The target was a superoxide dismutase family protein from Bacillales, possibly a single domain of it. Its binding site comprised strands and loops drawn from a stretch near the N-terminus and from later parts of the chain.

Target sequence: MIVTGLLVMAGFTLANTSNVVVEETSKVDSFPYHITTTHLDLYNRNGDVIGVAGLVQMGKHVIVKVEASGLTPGKHGFHVHENPITNGDFTTAGAHFNPTNKKHGHDNPKGAHLGDMPNLVADKDGKVDEAVILEDVSLEKGVRNSILGKSLIIHAKEDDLKTDPSGDSGDRVAGGNIPQ

The starting binder was a nanobody (VHH) with this sequence: DVQLVESGGGLVQPGGSLRLSCAASGFTFSLLSMGWFRQAPGKEREFIGAINVPGGTKYYAVSEKGRFTISRDNSKNTLYLQMNSLRPEDTAVYYCAAARRISRRVDLPERYDYWGQGTLVTVSS

Co-folded model of the target and the binder:
Amino acid sequence: MIVTGLLVMAGFTLANTSNVVVEETSKVDSFPYHITTTHLDLYNRNGDVIGVAGLVQMGKHVIVKVEASGLTPGKHGFHVHENPITNGDFTTAGAHFNPTNKKHGHDNPKGAHLGDMPNLVADKDGKVDEAVILEDVSLEKGVRNSILGKSLIIHAKEDDLKTDPSGDSGDRVAGGNIPQ
Amino acid sequence: DVQLVESGGGLVQPGGSLRLSCAASGFTFSLLSMGWFRQAPGKEREFIGAINVPGGTKYYAVSEKGRFTISRDNSKNTLYLQMNSLRPEDTAVYYCAAARRISRRVDLPERYDYWGQGTLVTVSS
């Protein structure tokens, strides 16, 4: 009798550094909720594609996976803006997505904008390969907290997570539109 | 605002055991990537171990092979570090760290947004 067991390899084993050992938890998570994904290219001010963002609904939150290059090393402000980017002009994206009328930043007692996220961290080679959690937003059409049709913007400098309107994060240096 | 408070440090003899706790508040605990670091006087902050989200994958510094166990209890919003077979070189301030970030480089301090004040562990006869 041939056993028809499907060996599910957890194909996402993080690359080991020489000083880090992974203790894999081989649990396959079963969630009672809808998983929705979308993705977009990220481009710089010159219109060059510098990376991709993948978005996955996880309960009432969205996980934003970013793979990008060509950024200055260090922390970069990263936000959902209320409008799509048009004609490659990042100023057309408008302000941070803020349907709840809050102040900027998760470290502000009166914050945060729904579009606010933790900083992206670019390594010494200017590369980003990480995910951040975008709280209390949706990838469903027709709801007030939907981010479909909005934009993602990467800023030149670190977001201080508390100062209106953008955490003193400076110029908009890259971004992309979240599909409808 | 995420806040982290470590406890459980103290004086312990070589060969002994200690369990550190880190109480977290200000965010959905099950969505925090969390880790333990330590810093001995005059040395760089050193990675010990981390639990990433969403799957709860555990990571350890190779140097701590088999001696330390990281765990968390979501019902108590608490991260733990169980340390066994302690040695004088384990003497350090131990820090809890957290991020709303999922990173492959869990060993890098800059990938963590929030830090506790630390708890001192002294391993001495």
């Amino acid at each position: 009798m041939i056993v028809t067991g499907l060996l599910v390899m957890a194909g996402f084993t993080l690359a080991n550094t020489s000083n880090v050992v992974v203790e894999e938890t081989s649990k396959v998570d079963s969630f009672p909720y809808h998983i929705t994904t979308t993705h977009l290219d990220l481009y710089n001010r010159n219109g060059d594609v510098i990376g991709v963002a993948g978005l996955v609904q996880m309960g009432k939150h969205v996980i934003v996976k970013v793979e990008a290059s060509g950024l200055t090393p260090g922390k970069h402000g990263f936000h959902v803006h209320e409008n799509p980017i048009t004609n490659g002009d990042f100023t057309t994206a408008g302000a941070h997505f803020n349907p709840t009328n809050k102040k900027h930043g998760h470290d502000n007692p009166k914050g945060a904008h729904l579009g606010d996220m933790p900083n992206l961290v670019a390594d010494k080679d200017g590369k980003v390969d990480e995910a951040v959690i975008l709280e209390d937003v949706s990838l469903e059409k027709g709801v007030r907290n939907s981010i479909l049709g909005k934009s993602l913007i990467i800023h030149a400098k670190e977001d201080d997570l508390k100062t209106d309107p953008s955490g003193d994060s400076g110029d908009r240096v890259a971004g992309g539109n979240i599909p409808q | 605002d995420v806040q982290l408070v470590e406890s459980g440090g103290g004086l312990v003899q070589p060969g002994g055991s200690l369990r550190l706790s880190c109480a977290a508040s200000g965010f959905t605990f099950s969505l925090l990537s969390m880790g333990w670091f330590r810093q001995a006087p005059g040395k760089e902050r050193e990675f010990i171990g981390a639990i990433n989200v969403p799957g709860g994958t555990k990571y350890y510094a190779v140097s701590e092979k088999g001696r330390f166990t990281i765990s968390r209890d979501n019902s108590k919003n608490t991260l733990y570090l169980q340390m066994n077979s302690l040695r004088p070189e384990d003497t350090a301030v131990y820090y809890c760290a957290a991020a709303r970030r999922i990173s492959r480089r869990v060993d890098l301090p800059e990938r963590y947004d929030y830090w506790g004040q630390g708890t001192l562990v002294t391993v001495s006869s």

All structures were computed, and every binding outcome was a prediction from them, not a measurement. Residues were numbered sequentially along each chain, without an antibody scheme.

In the starting complex, binder Lys58, Tyr60 and Val62, in CDR2 and the adjoining framework, paired backbone to backbone with target Glu23, Val21 and Asn19. In CDR3, Arg100 and Ile102 paired likewise with target Ile133 and Ala131, while Arg101 and Arg111 formed salt bridges to target Glu130. A script chose each swap and applied it to the incumbent, the best design so far.

The R100K mutant's affinity was estimated to be higher than that of the starting design. In CDR3, arginine had reached target His106 and Pro118. Lysine gave these up and packed against target Ile133 and Glu135, keeping the backbone bond to the former and the salt bridge to the latter. The pose shifted, and binder Phe27 gained contact with target His61 and Ile133. The slimmer cation may have fitted this strand better. This mutant became the incumbent.

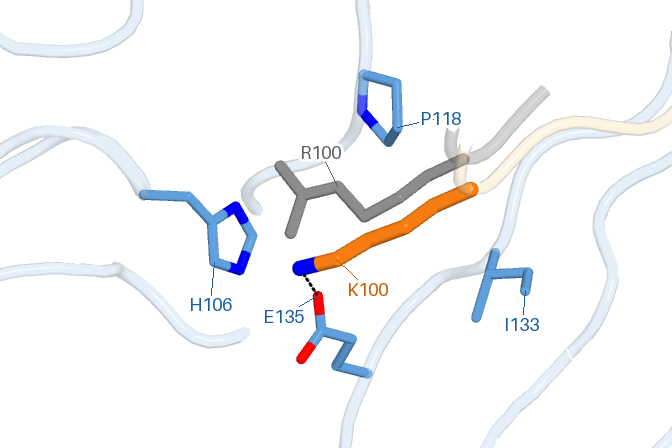
R100K is shown with the old side chain in gray, the new one in orange, and target His106, Pro118, Ile133 and Glu135 in blue. Only one of the repeated predictions is pictured each time, with dashes for its possible hydrogen bonds; only those that persist from model to model count as bonds in the text.

Relative to the incumbent, P54Y was predicted to disfavor complex formation. The CDR2 proline had rested on target Phe31, whereas tyrosine found no lasting partner. Binder Gly56 and Lys58 picked up target Thr25, but binder Tyr60 lost a hydrogen bond to target Glu23. Proline's compact, rigid ring may have suited this turn better, and it was retained.

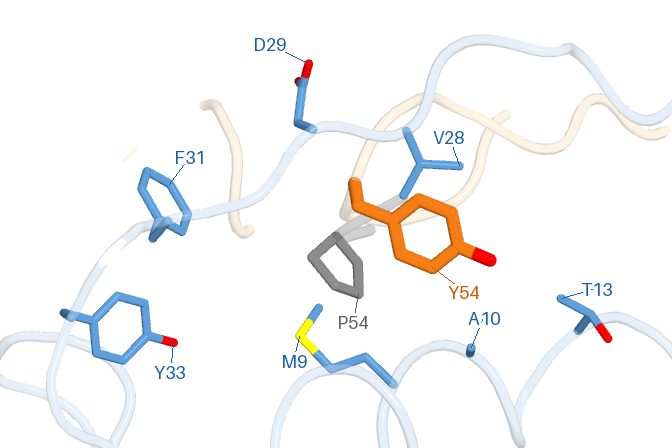
P54Y is shown with target residues including Val28, Asp29, Phe31 and Tyr33.

With R104Q, the computed affinity stayed about where it was. This CDR3 position exchanged a salt bridge with target Asp129 for packing against target Asp29. The ion pair therefore seemed dispensable, or was offset by the new contact. The swap was not kept.

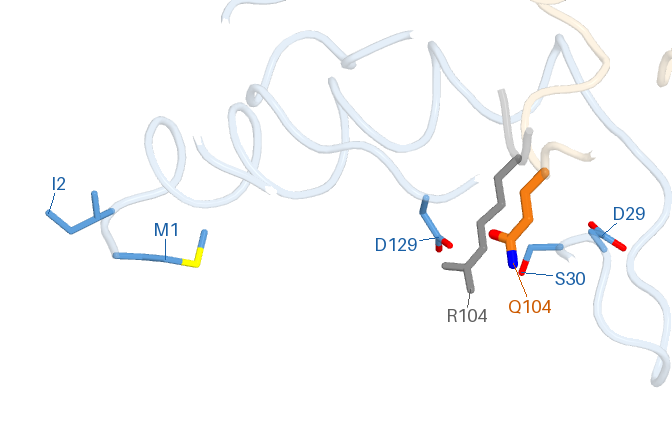
R104Q is shown with target residues including Asp29, Ser30 and Asp129.

The modelled grip of the V106I mutant neither tightened nor loosened appreciably. Neither valine nor the slightly larger isoleucine made sustained contact with the target from this CDR3 position, so the added carbon apparently had nothing to bury against. The incumbent stood.

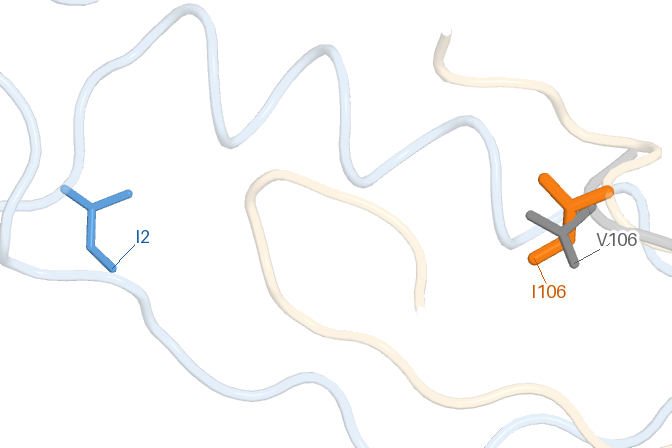
V106I is shown with target Ile2.

The predicted effect of K100H was to lower affinity sharply. Lysine had engaged target Ile133 and Glu135, but the histidine mutant could not be placed reliably, leaving its contacts unknown. A shorter, mostly neutral ring would plausibly be a poor substitute in the salt bridge. Lysine stayed.

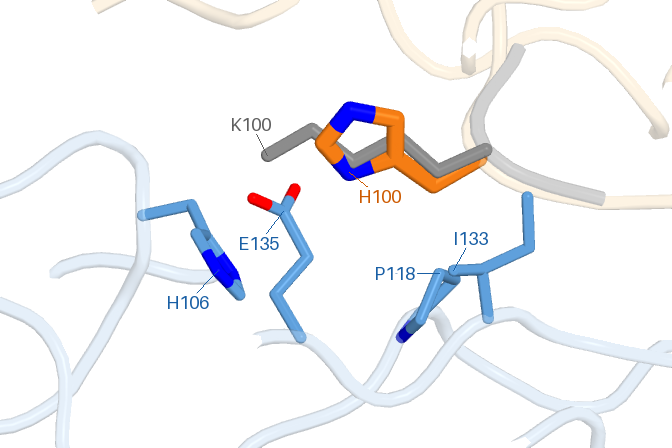
K100H is shown with target His106, Pro118, Ile133 and Glu135.

In the model, G55Y appeared to leave the binder far worse at binding. The CDR2 glycine had only grazed target Ser30, and with tyrosine no dependable complex emerged. The turn may have lacked room for a ring, or needed backbone angles that glycine adopts more easily. The swap was discarded.

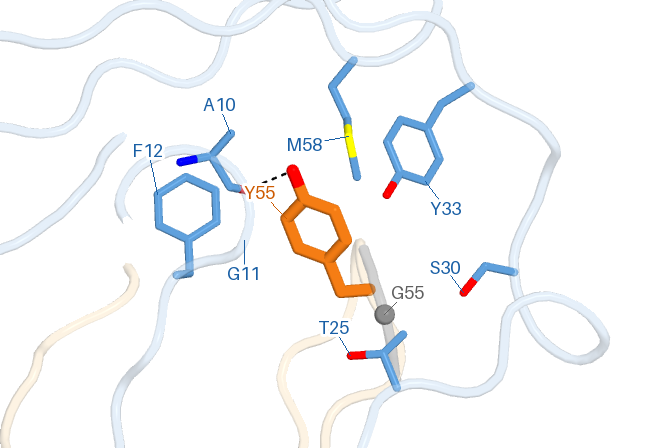
G55Y is shown with target residues including Thr25, Ser30, Tyr33 and Met58.

The R111N mutant's affinity was estimated to be lower than the incumbent's. In CDR3, Arg111 had lain against target Val121, whereas asparagine only brushed Val121 and Glu130. A short polar side chain probably could not replace the nonpolar stem of arginine, even though binder Arg104 gained packing with target Asp129. Arginine was retained.

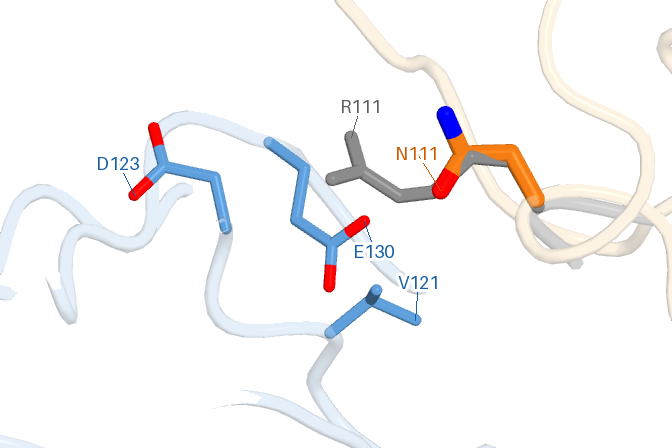
R111N is shown with target Val121, Asp123 and Glu130.

Relative to the incumbent, S103R was predicted to disfavor complex formation strongly. The CDR3 serine had made marginal contact with target Glu130. Although arginine could in principle pair with that acid, the mutant had no well-defined binding mode. Crowding next to the backbone pairing of binder Ile102 was one possible cause, and serine remained.

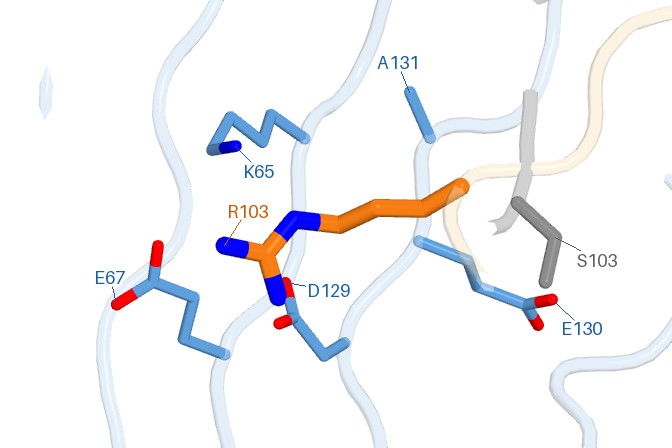
S103R is laid onto the earlier design's pose, with target residues including Asp129, Glu130 and Ala131.

With G55I, the computed affinity fell steeply. Glycine's light contact with target Ser30 gave way to a complex too uncertain to interpret. Since branched isoleucine fared like aromatic tyrosine, bulk or backbone restriction in this CDR2 turn seemed the likely problem. The incumbent was unchanged.

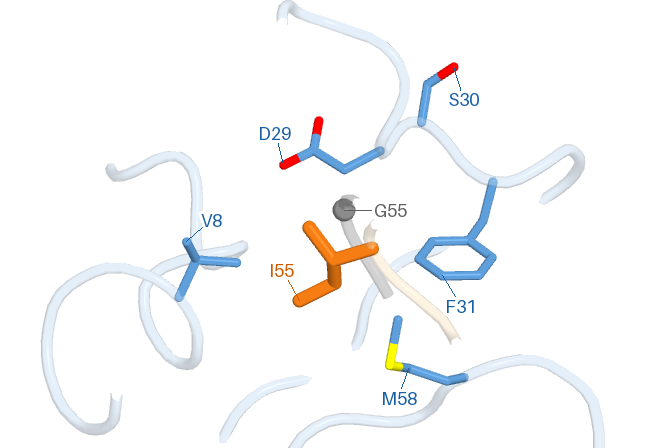
G55I is shown with target residues including Asp29, Ser30 and Phe31.

The modelled grip of the E110I mutant on the target tightened. Glutamate at this CDR3 position had scarcely reached target Lys75 and Val121, while isoleucine packed against both, with no contact changes elsewhere. Despite the lysine's charge, this patch apparently suited a hydrophobic partner that could cover the valine and the aliphatic part of the lysine. The mutant became the incumbent, carrying R100K+E110I.

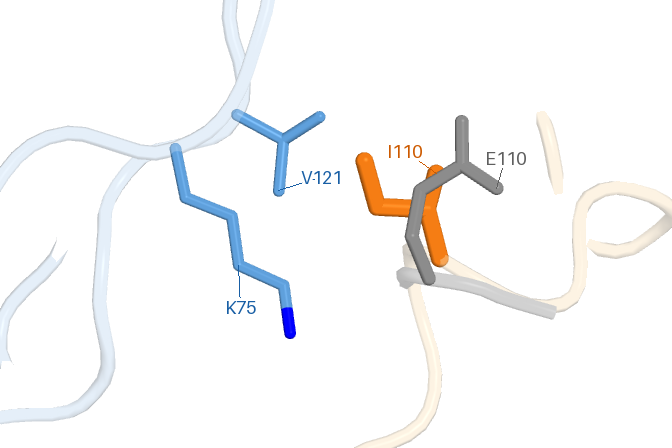
E110I is shown with target Lys75 and Val121.

The predicted effect of K100L was a large loss of affinity. Leucine preserved the backbone bond to target Ile133 but lost lysine's packing and its salt bridge to target Glu135. Binder Phe27 also left target His61 and Ile133, although binder Leu31 and Lys65 gained contacts with target Ile133 and Val21, respectively. Backbone pairing alone thus seemed insufficient here, and the swap was dropped.

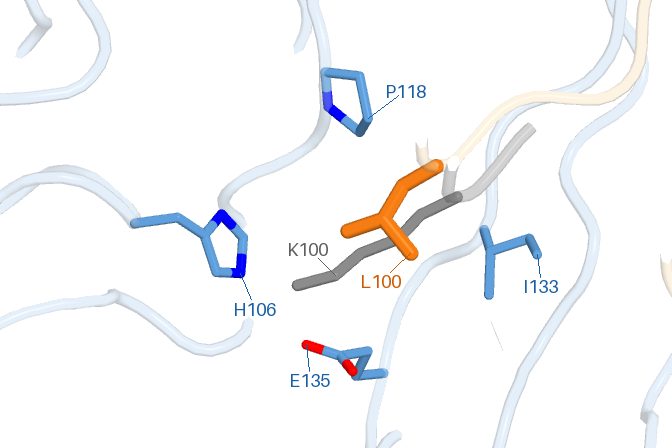
K100L is shown with target His106, Pro118, Ile133 and Glu135.

In the model, D107E appeared to make the binder much worse at binding. Aspartate in CDR3 had sat against target Val20, and the glutamate mutant could not be positioned with confidence. The charge was the same, which suggested sensitivity to side-chain length, but the contacts did not explain so large an effect. Aspartate was kept.

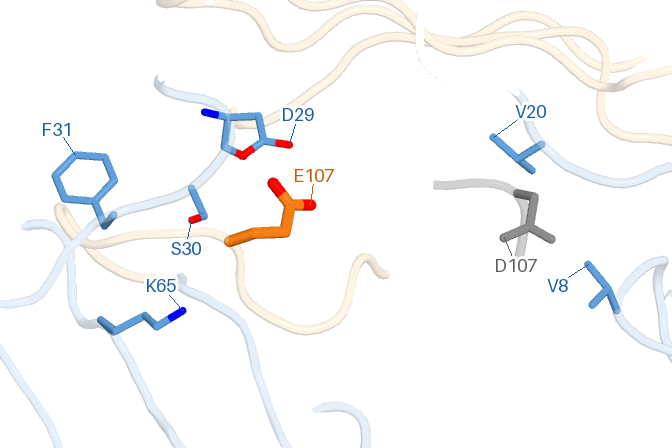
D107E is laid onto the earlier design's pose, with target residues including Val20, Asp29 and Phe31.

The L108P mutant's affinity was estimated to be far below the incumbent's. Binder Leu108 had no persistent target contact to lose, yet proline left the complex unresolved. Because proline restricts the backbone and removes an amide hydrogen, it may have distorted CDR3. The swap was not adopted.

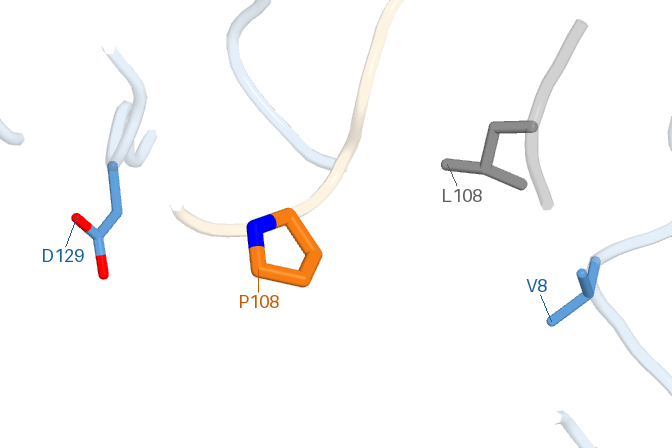
L108P is laid onto the earlier design's pose, with target Val8 and Asp129.

Relative to the incumbent, D107Y was predicted to disfavor complex formation. Tyrosine kept aspartate's contact with target Val20 and extended to target Leu6 and Val22, so lost packing could not account for the result. Together with D107E, this hinted that the short aspartate helped to shape CDR3. The incumbent stood.

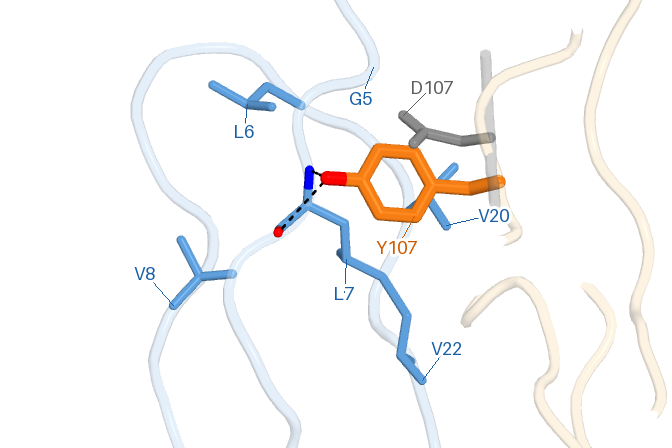
D107Y is shown with target residues including Leu6, Val20 and Val22.

With R111L, the computed affinity remained roughly level. In this incumbent, Arg111 both packed against target Val121 and formed a salt bridge with target Glu130. Leucine kept only the packing, in a shifted pose. Set beside the earlier asparagine mutant, this suggested that covering Val121 mattered more than charge. The swap was not carried forward.

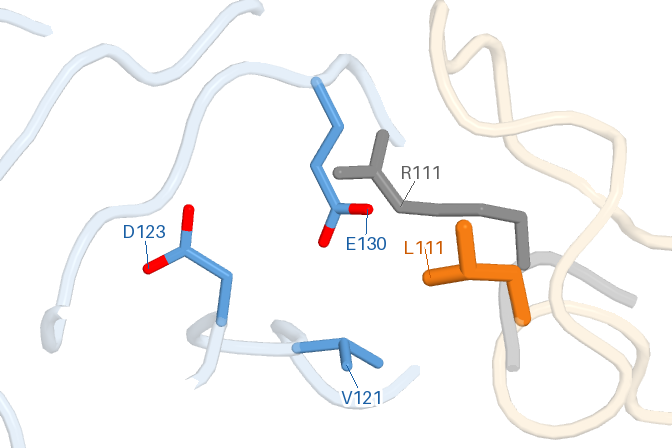
R111L is shown with target Val121, Asp123 and Glu130.

The modelled grip of the K100D mutant loosened greatly. No trustworthy arrangement of the complex was obtained, but aspartate would have put a short, negative side chain where lysine had paired with target Glu135 and lain along Ile133. Repulsion and lost reach were plausible causes, and lysine was retained.

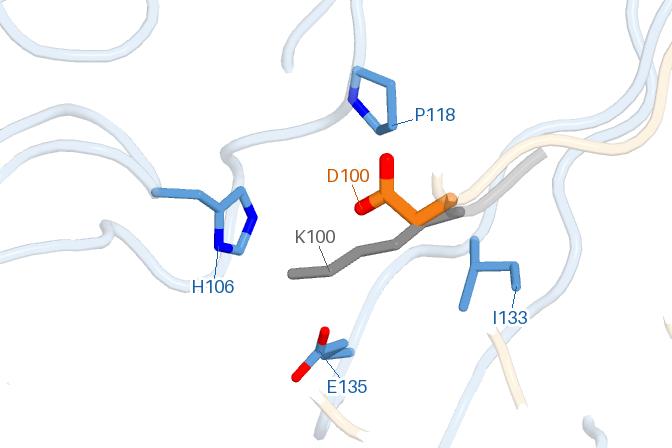
K100D is shown with target His106, Pro118, Ile133 and Glu135.

The predicted effect of G55S was to leave affinity essentially unchanged. In this incumbent, the CDR2 glycine had skimmed target Ser26 and Val28, whereas serine hydrogen-bonded to and packed against target Asp29. Its tolerance suggested that the position needed a small residue and not strictly glycine. The new contact brought no clear gain, so glycine stayed.

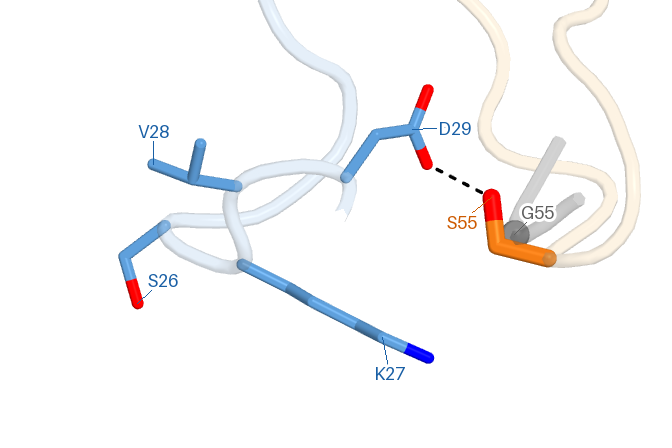
G55S is shown with target Ser26, Lys27, Val28 and Asp29.

In the model, K100R appeared to leave the binder worse at binding. The restored arginine turned to target His106 and lost lysine's contacts with target Ile133 and Glu135, while binder Phe27 parted from target His61. In agreement with R100K, positive charge alone seemed insufficient, perhaps because the broader guanidinium group settled elsewhere. The reversion was not kept.

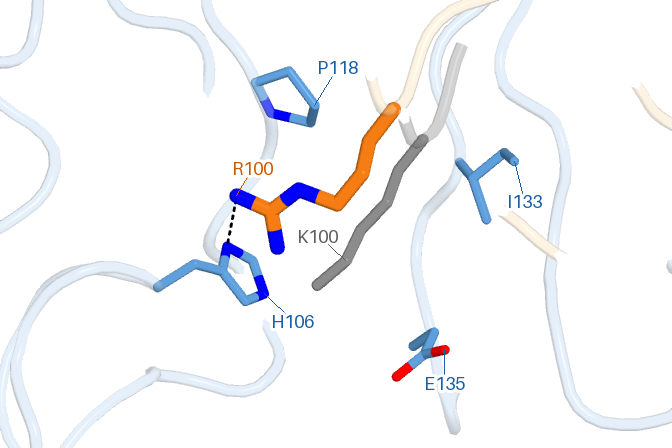
K100R is shown with target His106, Pro118, Ile133 and Glu135.

The best design overall was R100K+E110I, which had a confidently modelled interface and was predicted to bind far better than the starting nanobody.

Final sequence: DVQLVESGGGLVQPGGSLRLSCAASGFTFSLLSMGWFRQAPGKEREFIGAINVPGGTKYYAVSEKGRFTISRDNSKNTLYLQMNSLRPEDTAVYYCAAAKRISRRVDLPIRYDYWGQGTLVTVSS

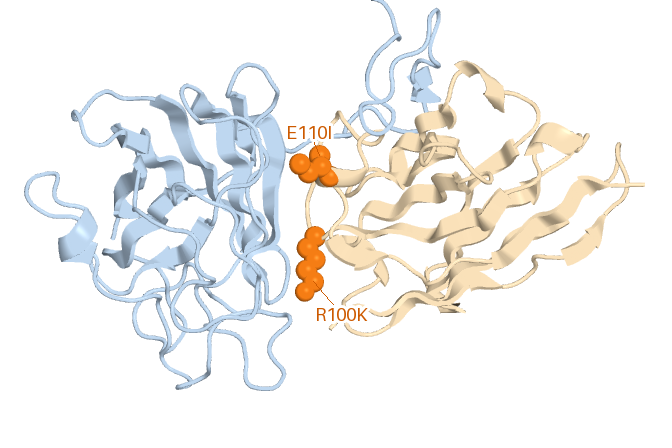
The whole final complex is shown with the target in pale blue, the binder in pale orange, and the side chains changed by R100K+E110I as orange spheres.

Taken together, the predictions favored a binder that paired its backbone with two stretches of the target. Binder Lys58, Tyr60 and Val62 ran along target Asn19 to Glu23, supported by the aromatic side chains of binder Phe47 and Tyr59. Binder Lys100 and Ile102 paired with target Ile133 and Ala131, while binder Arg101 bridged to target Glu130 and binder Phe27 covered target His61, Ile133 and Glu135. Of these binder positions only 100 was varied, so the roles of the others rested on modelled contacts alone.

Among the side chains tried, the predictions favored lysine at binder position 100, facing target Glu135, and hydrophobic isoleucine at 110, against target Lys75 and Val121. They also favored enough nonpolar length at 111 to cover Val121, as arginine or leucine supplied, along with proline at 54, a small residue at 55 and aspartate at 107. Binder positions 104 and 106 tolerated the swaps tried without benefit. The changes to avoid were replacement of Lys100, even by arginine, bulky residues at 54, 55 or 103, larger ones at 107, proline at 108 and a short polar side chain at 111.